# A Minibinder Against the Methyltransferase UbiE, Edit by Edit

The target was UbiE, the ubiquinone/menaquinone biosynthesis C-methyltransferase from Halobacteria.

Target sequence: MPITPYDQERISKLTDPSAFRYCSGEELRRFLAPRPDWRVADFGSGAGLFTTELAPVADTVFAVDVRRDLHTVYREHEIPANVTPVTADFANLPFPDNHLDGGVSIRTYHHGFESALDEIARVVRPGGRLVIVDWSATGAGERDGRDEEEYLNLATVQLHLLEAGFHIVEAQERRETFVVIGTLR

Starting binder sequence: MRRHDDSKKDRKKLRRLAKQFEEAARIFRRLVERMRSGDDPPDDQIQLAESLLRFVESILRKFRR

The predicted pose of the binder on its target:
Amino acid sequence: MPITPYDQERISKLTDPSAFRYCSGEELRRFLAPRPDWRVADFGSGAGLFTTELAPVADTVFAVDVRRDLHTVYREHEIPANVTPVTADFANLPFPDNHLDGGVSIRTYHHGFESALDEIARVVRPGGRLVIVDWSATGAGERDGRDEEEYLNLATVQLHLLEAGFHIVEAQERRETFVVIGTLR
Amino acid sequence: MRRHDDSKKDRKKLRRLAKQFEEAARIFRRLVERMRSGDDPPDDQIQLAESLLRFVESILRKFRR
């Protein structure tokens, strides 16, 4: 049995379109601002909710997740032709140096994405764009029963990006989340 | 009110805030080091400083009753 009842509950949350309340597809496309010829990655793609939002605006979208079973879930809902699922640990990505023009991390950074920033910087080209959206420890919104470890300090994430070689285009505090947009030096 | 439970809650609150201040101090130290090295454009440094200010303000807000 590849999917357990516990896994099904987590998968249901990953496919829940209410996630767009915290970052809509339109906002994501505006934050990443991809050109039609870009190769981009959705780091921590899950069941592909945000991957699908990027597909119309990029040449190729890599749906990167360590869990192969989430790619299976995504395929059951028909994936766009220009999406390539990639089963990988962020610390060891199967891309050449400078292969990607950009990437996004949506509600994935709090799952230890920090430790992978050097590998992300390797696979993203100089001038490439990284968008991070995640739960904010400093936001005005209510903390709706999530573990304290899931909330991140915007300043900490900015520092991590700077130390990994990114410039900060924008760092924005929102009610429940923050947005950081970086370009690799 | 001088109940034992209230005193324990105050101590836990202060320990939590102290951890947050330690994190703010770590970020501030790293900001200063990066300023000295000259590796970052001024805008990156200002944005980080602004985010750190908001973090410190949030710490203090949670401390108030």

Every structure and every outcome described here was computed; no binding was measured in a laboratory.

## R30H and Q47V

The first mutant changed both helices of the starting design. In helix 1, Arg30 packed on the target's Leu159 and formed a salt bridge with its Glu163. In helix 2, Gln47 packed on the target's Ile168, and its side chain hydrogen-bonded to the backbone of Ile168 and Ala171. The replacements were histidine and valine.

Predicted binding was far weaker, so the starting design remained the best design so far. The model was too unsure of the complex for new contacts to be read. Valine cannot hydrogen-bond through its side chain and histidine carries little positive charge at neutral pH, so lost polar contacts may have contributed.

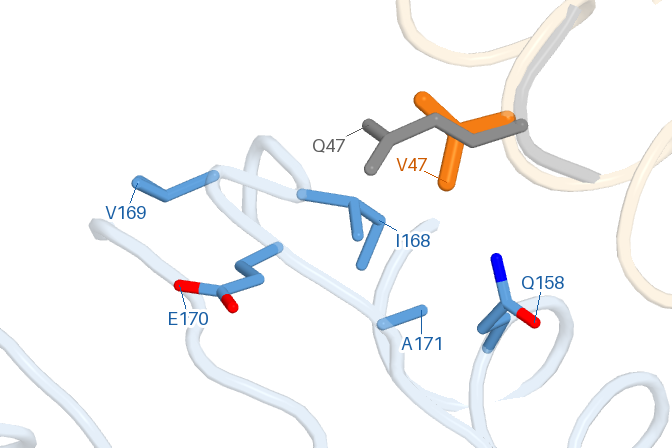
Close-up of Q47V, with the old side chain gray, the new one orange, and the target's Gln158, Ile168, Val169, Glu170 and Ala171 blue. These views use one predicted model apiece and draw its polar contacts as dashes; the description keeps to bonds found in a majority of the models.

## D44V and Q47F

Position 47 came up again, this time as phenylalanine, alongside a replacement at the start of helix 2. There Asp44 hydrogen-bonded to the target's His167 and to the backbone of Ile168, and touched Leu162.

This mutant ranked worse, and neither replacement was kept. Val44 rested only on the target's Leu162, while Phe47 moved over to Ala171. The likely cost was in hydrogen bonds, since neither new side chain can form one.

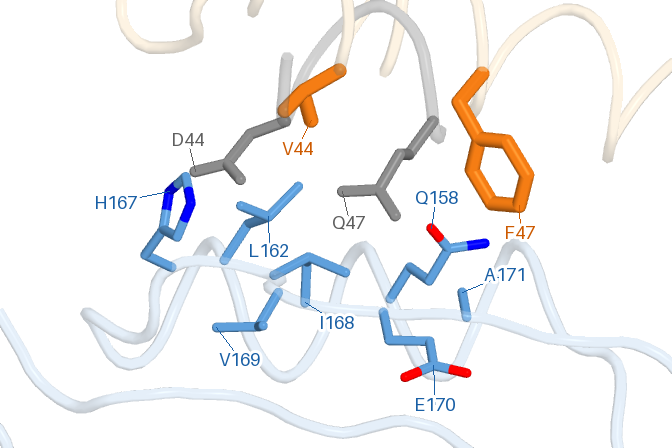
Close-up of D44V and Q47F beside the target's Gln158, Leu162, His167, Ile168 and Ala171.

## D40E and D44S

The next mutant put serine at 44 and lengthened the acid next to the helix. Asp40, in the loop between the helices, formed a salt bridge with the target's Arg185.

Predicted binding was about the same, and the starting design stayed in place. Ser44 kept the hydrogen bond to the backbone of the target's Ile168 but lost the one to His167. Glu40 made only loose contacts around Leu162 and Arg185. Serine is small and polar, which may be why it could stand in for aspartate here.

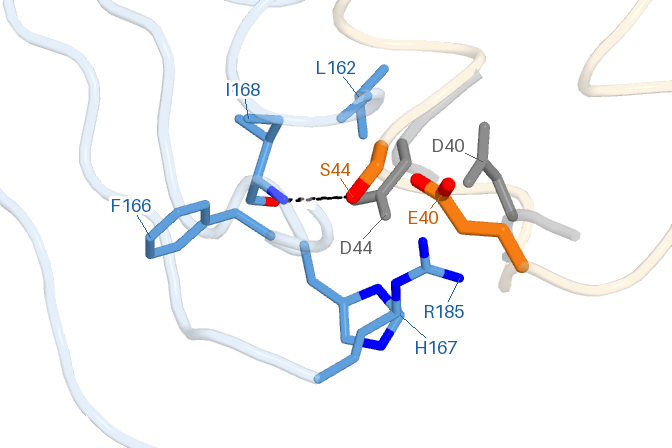
Close-up of D40E and D44S beside the target's Leu162, Phe166, His167, Ile168 and Arg185.

## I27M and L52M

Two greasy residues facing the target's helical surface became methionine. Ile27, in helix 1, packed on the target's Ala155, Thr156 and Leu159. Leu52, in helix 2, only grazed Ala155.

The pair was predicted to bind worse and was dropped. Met27 reached Asn153 but left Ala155, and Met52 gained contact with Leu159. Those contacts don't explain the drop.

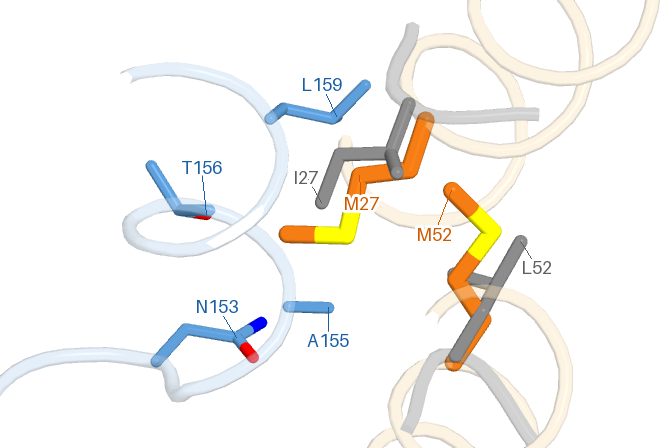
Close-up of I27M and L52M beside the target's Asn153, Ala155, Thr156 and Leu159.

## I27V and Q47L

The same position in helix 1 was then trimmed to valine, and Gln47 became leucine. As before, Ile27 covered Ala155, Thr156 and Leu159, while Gln47 combined packing on Ile168 with its hydrogen bonds.

This mutant ranked better than the starting design, so both replacements were carried forward. Val27 touched only Leu159. Leu47 still packed on Ile168, and its backbone kept a hydrogen bond to Gln158. A greasy side chain against Ile168 may have made up for the lost polar contacts, though the two replacements were never separated.

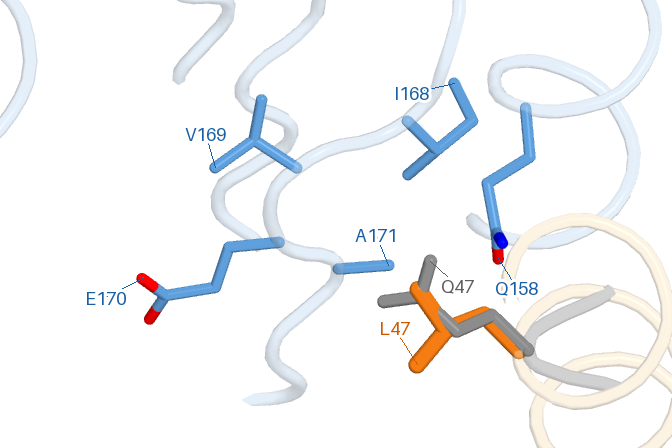
Close-up of Q47L beside the target's Gln158, Ile168, Val169, Glu170 and Ala171.

## R34Q and L52V

Attention moved to Arg34, near the end of helix 1. It packed on the target's Leu162 and hydrogen-bonded to that residue's backbone, despite sitting near another positive charge, Arg185. It became glutamine, while Leu52 became valine.

Predicted binding was far weaker, and the best design so far was unchanged. The binder shifted on the target, Gln34 held no lasting contact, and both Val27 and Arg30 lost theirs. Glutamine is shorter than arginine and uncharged, which may have left it unable to hold this spot.

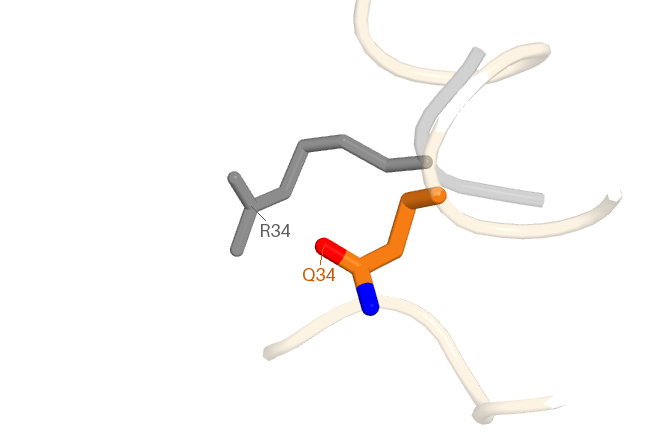
R34Q in close-up, with the old binder laid onto the new pose; no target residue is close enough to be drawn.

## R34N and L48V

Asparagine, shorter still, replaced the same arginine. Its partner was Leu48 in helix 2, which packed on the target's Ala155 and Gln158 and became valine.

The pair was predicted to impair binding and went no further. Asn34 made only slight contact around Leu162, without the hydrogen bond. Val48 kept its neighbors and added Leu159, so the loss of arginine's reach is the likelier reason, though the pair cannot prove it.

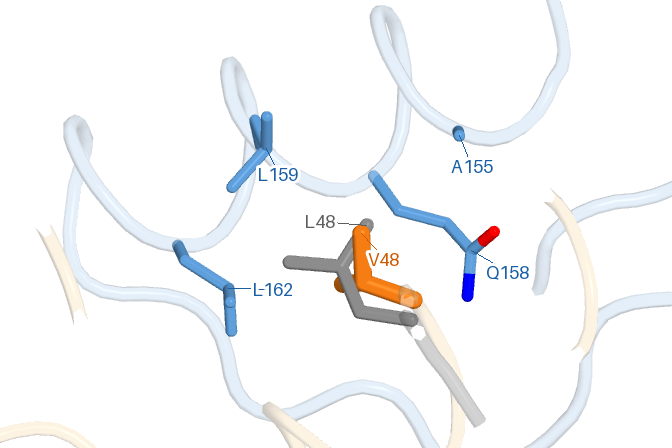
Close-up of L48V beside the target's Ala155, Gln158, Leu159 and Leu162.

## R30D and L47H

Here the charge at position 30 was reversed. Arg30 still formed its salt bridge with the target's Glu163, and Leu47 still packed on Ile168; they became aspartate and histidine.

The mutant ranked far worse, and neither replacement was kept. No new contacts could be read with confidence. An acid at 30 would be expected to repel Glu163, which may explain part of the loss.

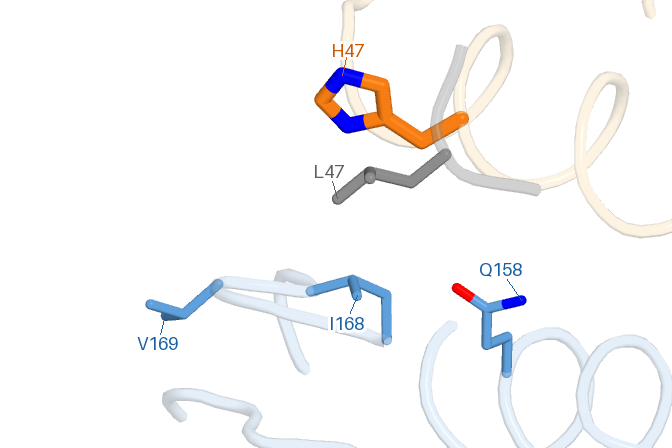
Close-up of L47H beside the target's Gln158, Ile168 and Val169.

## D40N and L47Y

Tyrosine was then placed at 47, where leucine had been packing on Ile168. In the loop, Asp40, by now only brushing the target's Leu162 and Arg185, became asparagine.

Predicted binding held level, and the best design so far stayed as it was. Tyr47 spread over Ile168, Glu170 and Ala171, and its side chain hydrogen-bonded to the backbone of Ala171. Against that, Arg34 lost its hydrogen bond to Leu162 and Ser51 lost its packing on Leu154 and Ala155. Gains from the larger ring may simply have been offset elsewhere.

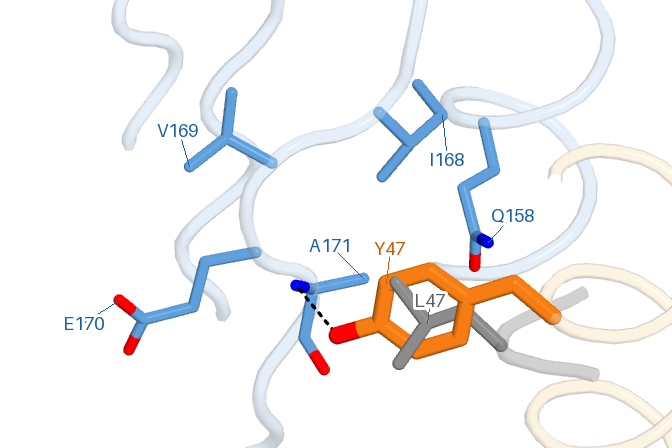
Close-up of L47Y beside the target's Gln158, Ile168, Val169, Glu170 and Ala171.

## R34N and L52V

Asparagine returned at 34, now with valine at 52. The residues being replaced were Arg34, anchored at the target's Leu162, and Leu52, lightly touching Ala155.

This pair was predicted to bind far worse and was set aside. Asn34 had no lasting contact with the target, while Val52 grazed Ala155 much as leucine had. The lost arginine contacts again offer the plainer explanation, but both positions changed together.

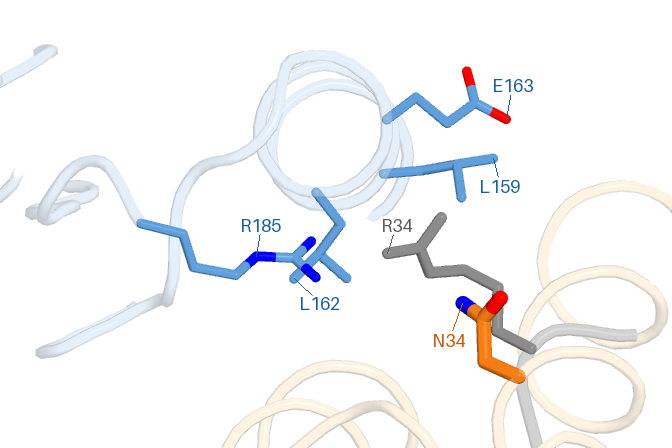
Close-up of R34N beside the target's Leu159, Leu162, Glu163 and Arg185.

## R16Y and L52S

Arg16, early in helix 1, had no lasting contact with the target. It became tyrosine, while Leu52 became serine.

Predicted binding dropped sharply, leaving the best design so far untouched. Yet Tyr16 gained a hydrogen bond to the backbone of the target's Ala137, and Ser52 still grazed Ala155. Val27 lost its packing on Leu159, but the contacts don't account for so large a fall.

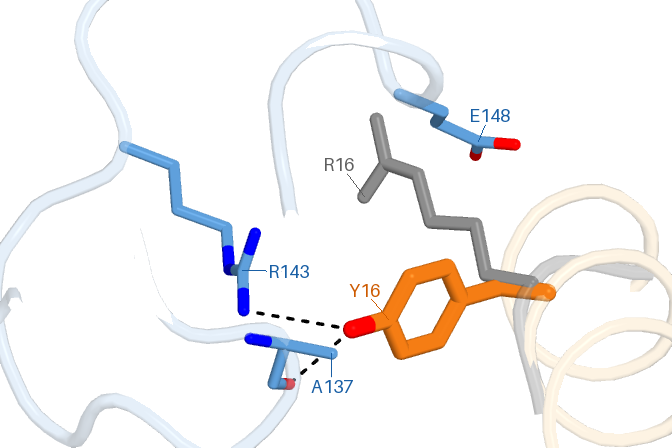
Close-up of R16Y, with the old binder laid onto the new pose, beside the target's Ala137, Arg143 and Glu148.

## E23Y and R54V

Glu23, in helix 1, hydrogen-bonded to the target's Thr156. In helix 2, Arg54 lightly touched Ala171 and Glu173. Tyrosine and valine took their places.

The mutant ranked far worse and was not adopted. Its pose was too uncertain to show what the new side chains did. Tyrosine is bulkier than glutamate and uncharged, so it may not have fitted beside Thr156; the loss of Arg54's charge could also have mattered.

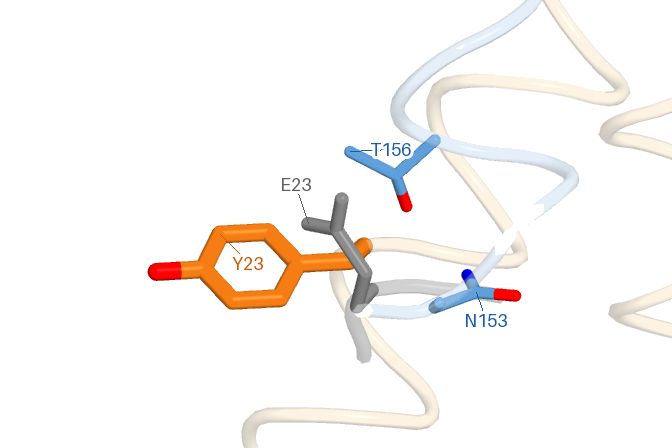
Close-up of E23Y, with the variant laid onto the earlier design's pose, beside the target's Asn153 and Thr156.

## L48I and F55W

Two hydrophobic residues of helix 2 were exchanged for others. Leu48 packed on the target's Ala155 and Gln158, and Phe55 on Thr138 and Asn153. They became isoleucine and tryptophan.

Predicted binding was weaker, so both were left behind. Trp55 touched more of the target, adding Ala155 and a hydrogen bond to Asn153. Ile48 traded Ala155 for Leu162. Meanwhile, Glu23 and Arg34 lost their hydrogen bonds, perhaps because the larger tryptophan disturbed the fit.

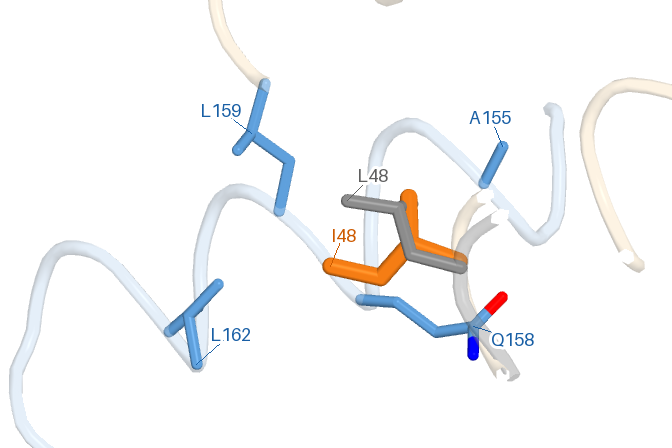
Close-up of L48I beside the target's Ala155, Gln158, Leu159 and Leu162.

## E23P and V27F

Both replacements fell in helix 1. Glu23, with its hydrogen bond to Thr156, became proline; Val27, packed on Leu159, became phenylalanine.

The result was far weaker predicted binding, and the best design so far stood. The new contacts could not be read reliably. Proline disrupts helices, so E23P may have disturbed the scaffold itself, and phenylalanine is much larger than valine.

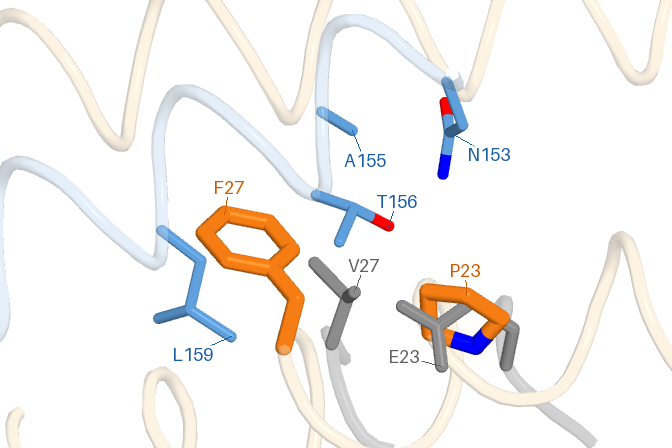
Close-up of E23P and V27F, with the variant laid onto the earlier design's pose, beside the target's Asn153, Ala155, Thr156 and Leu159.

## D44S and I46A

Serine returned at 44, now in the background carrying Val27 and Leu47. Asp44 packed on Leu162 and hydrogen-bonded to His167 and to the backbone of Ile168. Its partner, Ile46, had no lasting contact with the target and became alanine.

This mutant was predicted to improve binding, and both replacements were carried forward. Ser44 kept the hydrogen bond to Ile168's backbone and packed on that residue. Leu47 reached Glu170, and Leu48's backbone took over the hydrogen bond to Gln158. Serine may have kept the useful polar contact without aspartate's charge, but D44S had made no difference beside D40E, so I46A may have contributed.

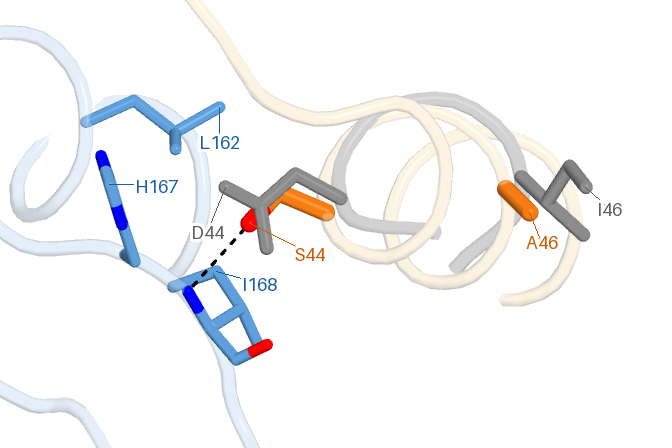
Close-up of D44S and I46A beside the target's Leu162, His167 and Ile168.

## R3N and R30K

Arg30 was replaced once more, this time by lysine, which is also positively charged. Arg3, near the start of the binder and without lasting target contact, became asparagine.

Predicted binding was essentially unchanged, and the best design so far was retained. Lys30 still packed on Leu159, though its salt bridge with Glu163 was no longer seen. Keeping a positive charge near Glu163 may have helped lysine pass where histidine and aspartate had not.

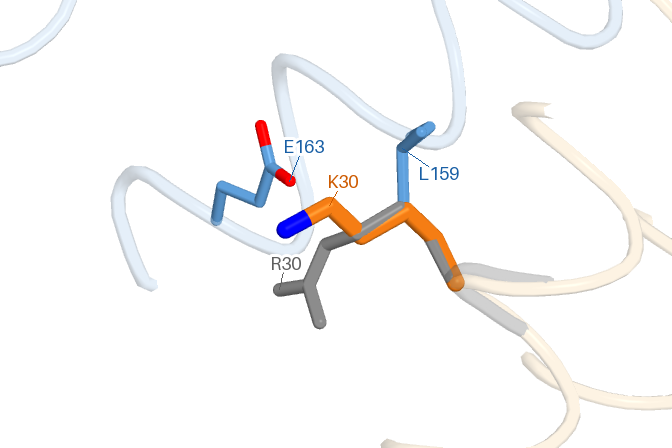
Close-up of R30K beside the target's Leu159 and Glu163.

## R34N and D40I

Arg34 now packed on the target's Leu162 and Glu163 as well as hydrogen-bonding to Leu162's backbone. It became asparagine, and Asp40, packed on Leu162, became isoleucine.

The mutant ranked far worse and was rejected. Asn34 did form a hydrogen bond to Glu163, but contact with Leu162 was lost there and thinned at Ile40. Asparagine's shorter, uncharged side chain was probably a poor substitute for arginine, with D40I a possible contributor.

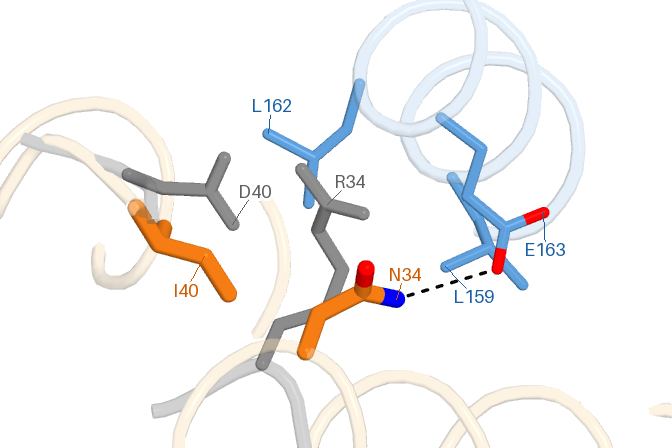
Close-up of R34N and D40I beside the target's Leu159, Leu162 and Glu163.

## P41E and S58H

Pro41, in the loop, packed on the target's His167, and Ser58, far along helix 2, packed on Thr138. They became glutamate and histidine.

Predicted binding barely moved, so neither was adopted. Glu41 still packed on His167. His58 kept Thr138 and hydrogen-bonded to the backbone of Ala137, a contact its larger polar ring may have made possible. Those additions brought no predicted gain.

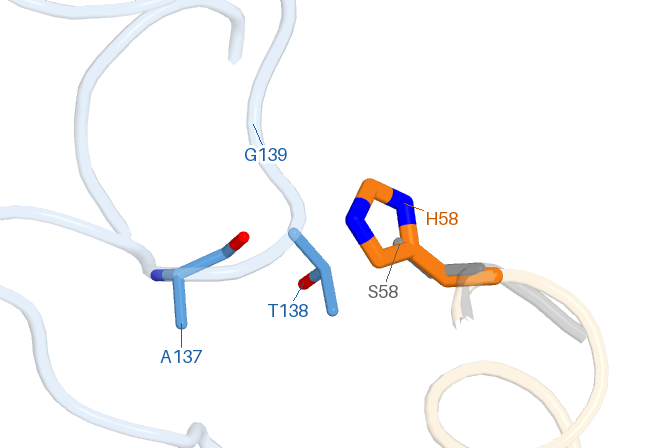
Close-up of S58H beside the target's Ala137, Thr138 and Gly139.

## The design that came through

The overall best was the mutant with D44S and I46A, built on I27V and Q47L. It ranked far better than the starting design, and its modelled interface was confident.

Final binder sequence: MRRHDDSKKDRKKLRRLAKQFEEAARVFRRLVERMRSGDDPPDSQALLAESLLRFVESILRKFRR

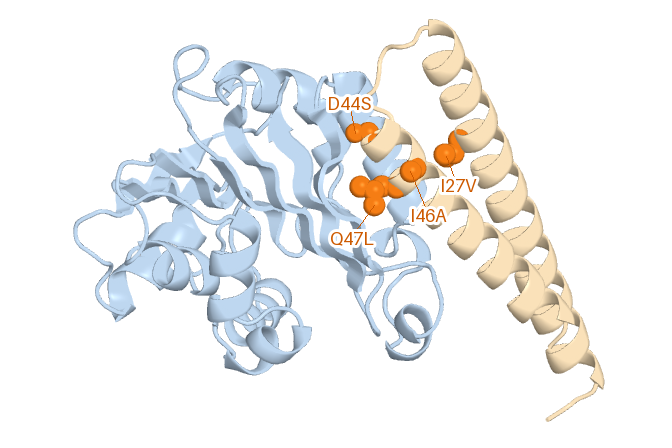
The whole final complex, with the target pale blue, the binder pale orange, and the side chains that differ from the start shown as orange spheres.

## What this target wants from a binder

The predictions favored a positive charge at position 30, beside the target's Leu159 and Glu163. Lysine held level there, while histidine and aspartate appeared in much weaker pairs. Arginine was favored more firmly at 34: glutamine once and asparagine three times all came with losses, although every test included a second replacement.

In the middle of the interface, the predictions favored modest hydrophobic side chains. Valine at 27 was part of an improvement, while methionine and phenylalanine appeared in weaker pairs. Leucine was the safest choice at 48 and 52, and phenylalanine at 55. At 47, leucine suited Ile168 and tyrosine was tolerated; valine, phenylalanine and histidine fared worse, always in company.

Position 44 wanted a small polar side chain able to hydrogen-bond to Ile168's backbone. Serine did this in a neutral pair and a better one, whereas valine did not. Glutamate at 23 was worth keeping for Thr156, and proline inside that helix was best avoided. The loop at 40 and 41 and position 58 tolerated polar changes, but isoleucine at 40 came with a large loss.

Extra contacts alone were a poor guide: tyrosine at 16 and tryptophan at 55 both gained them in mutants predicted to bind worse.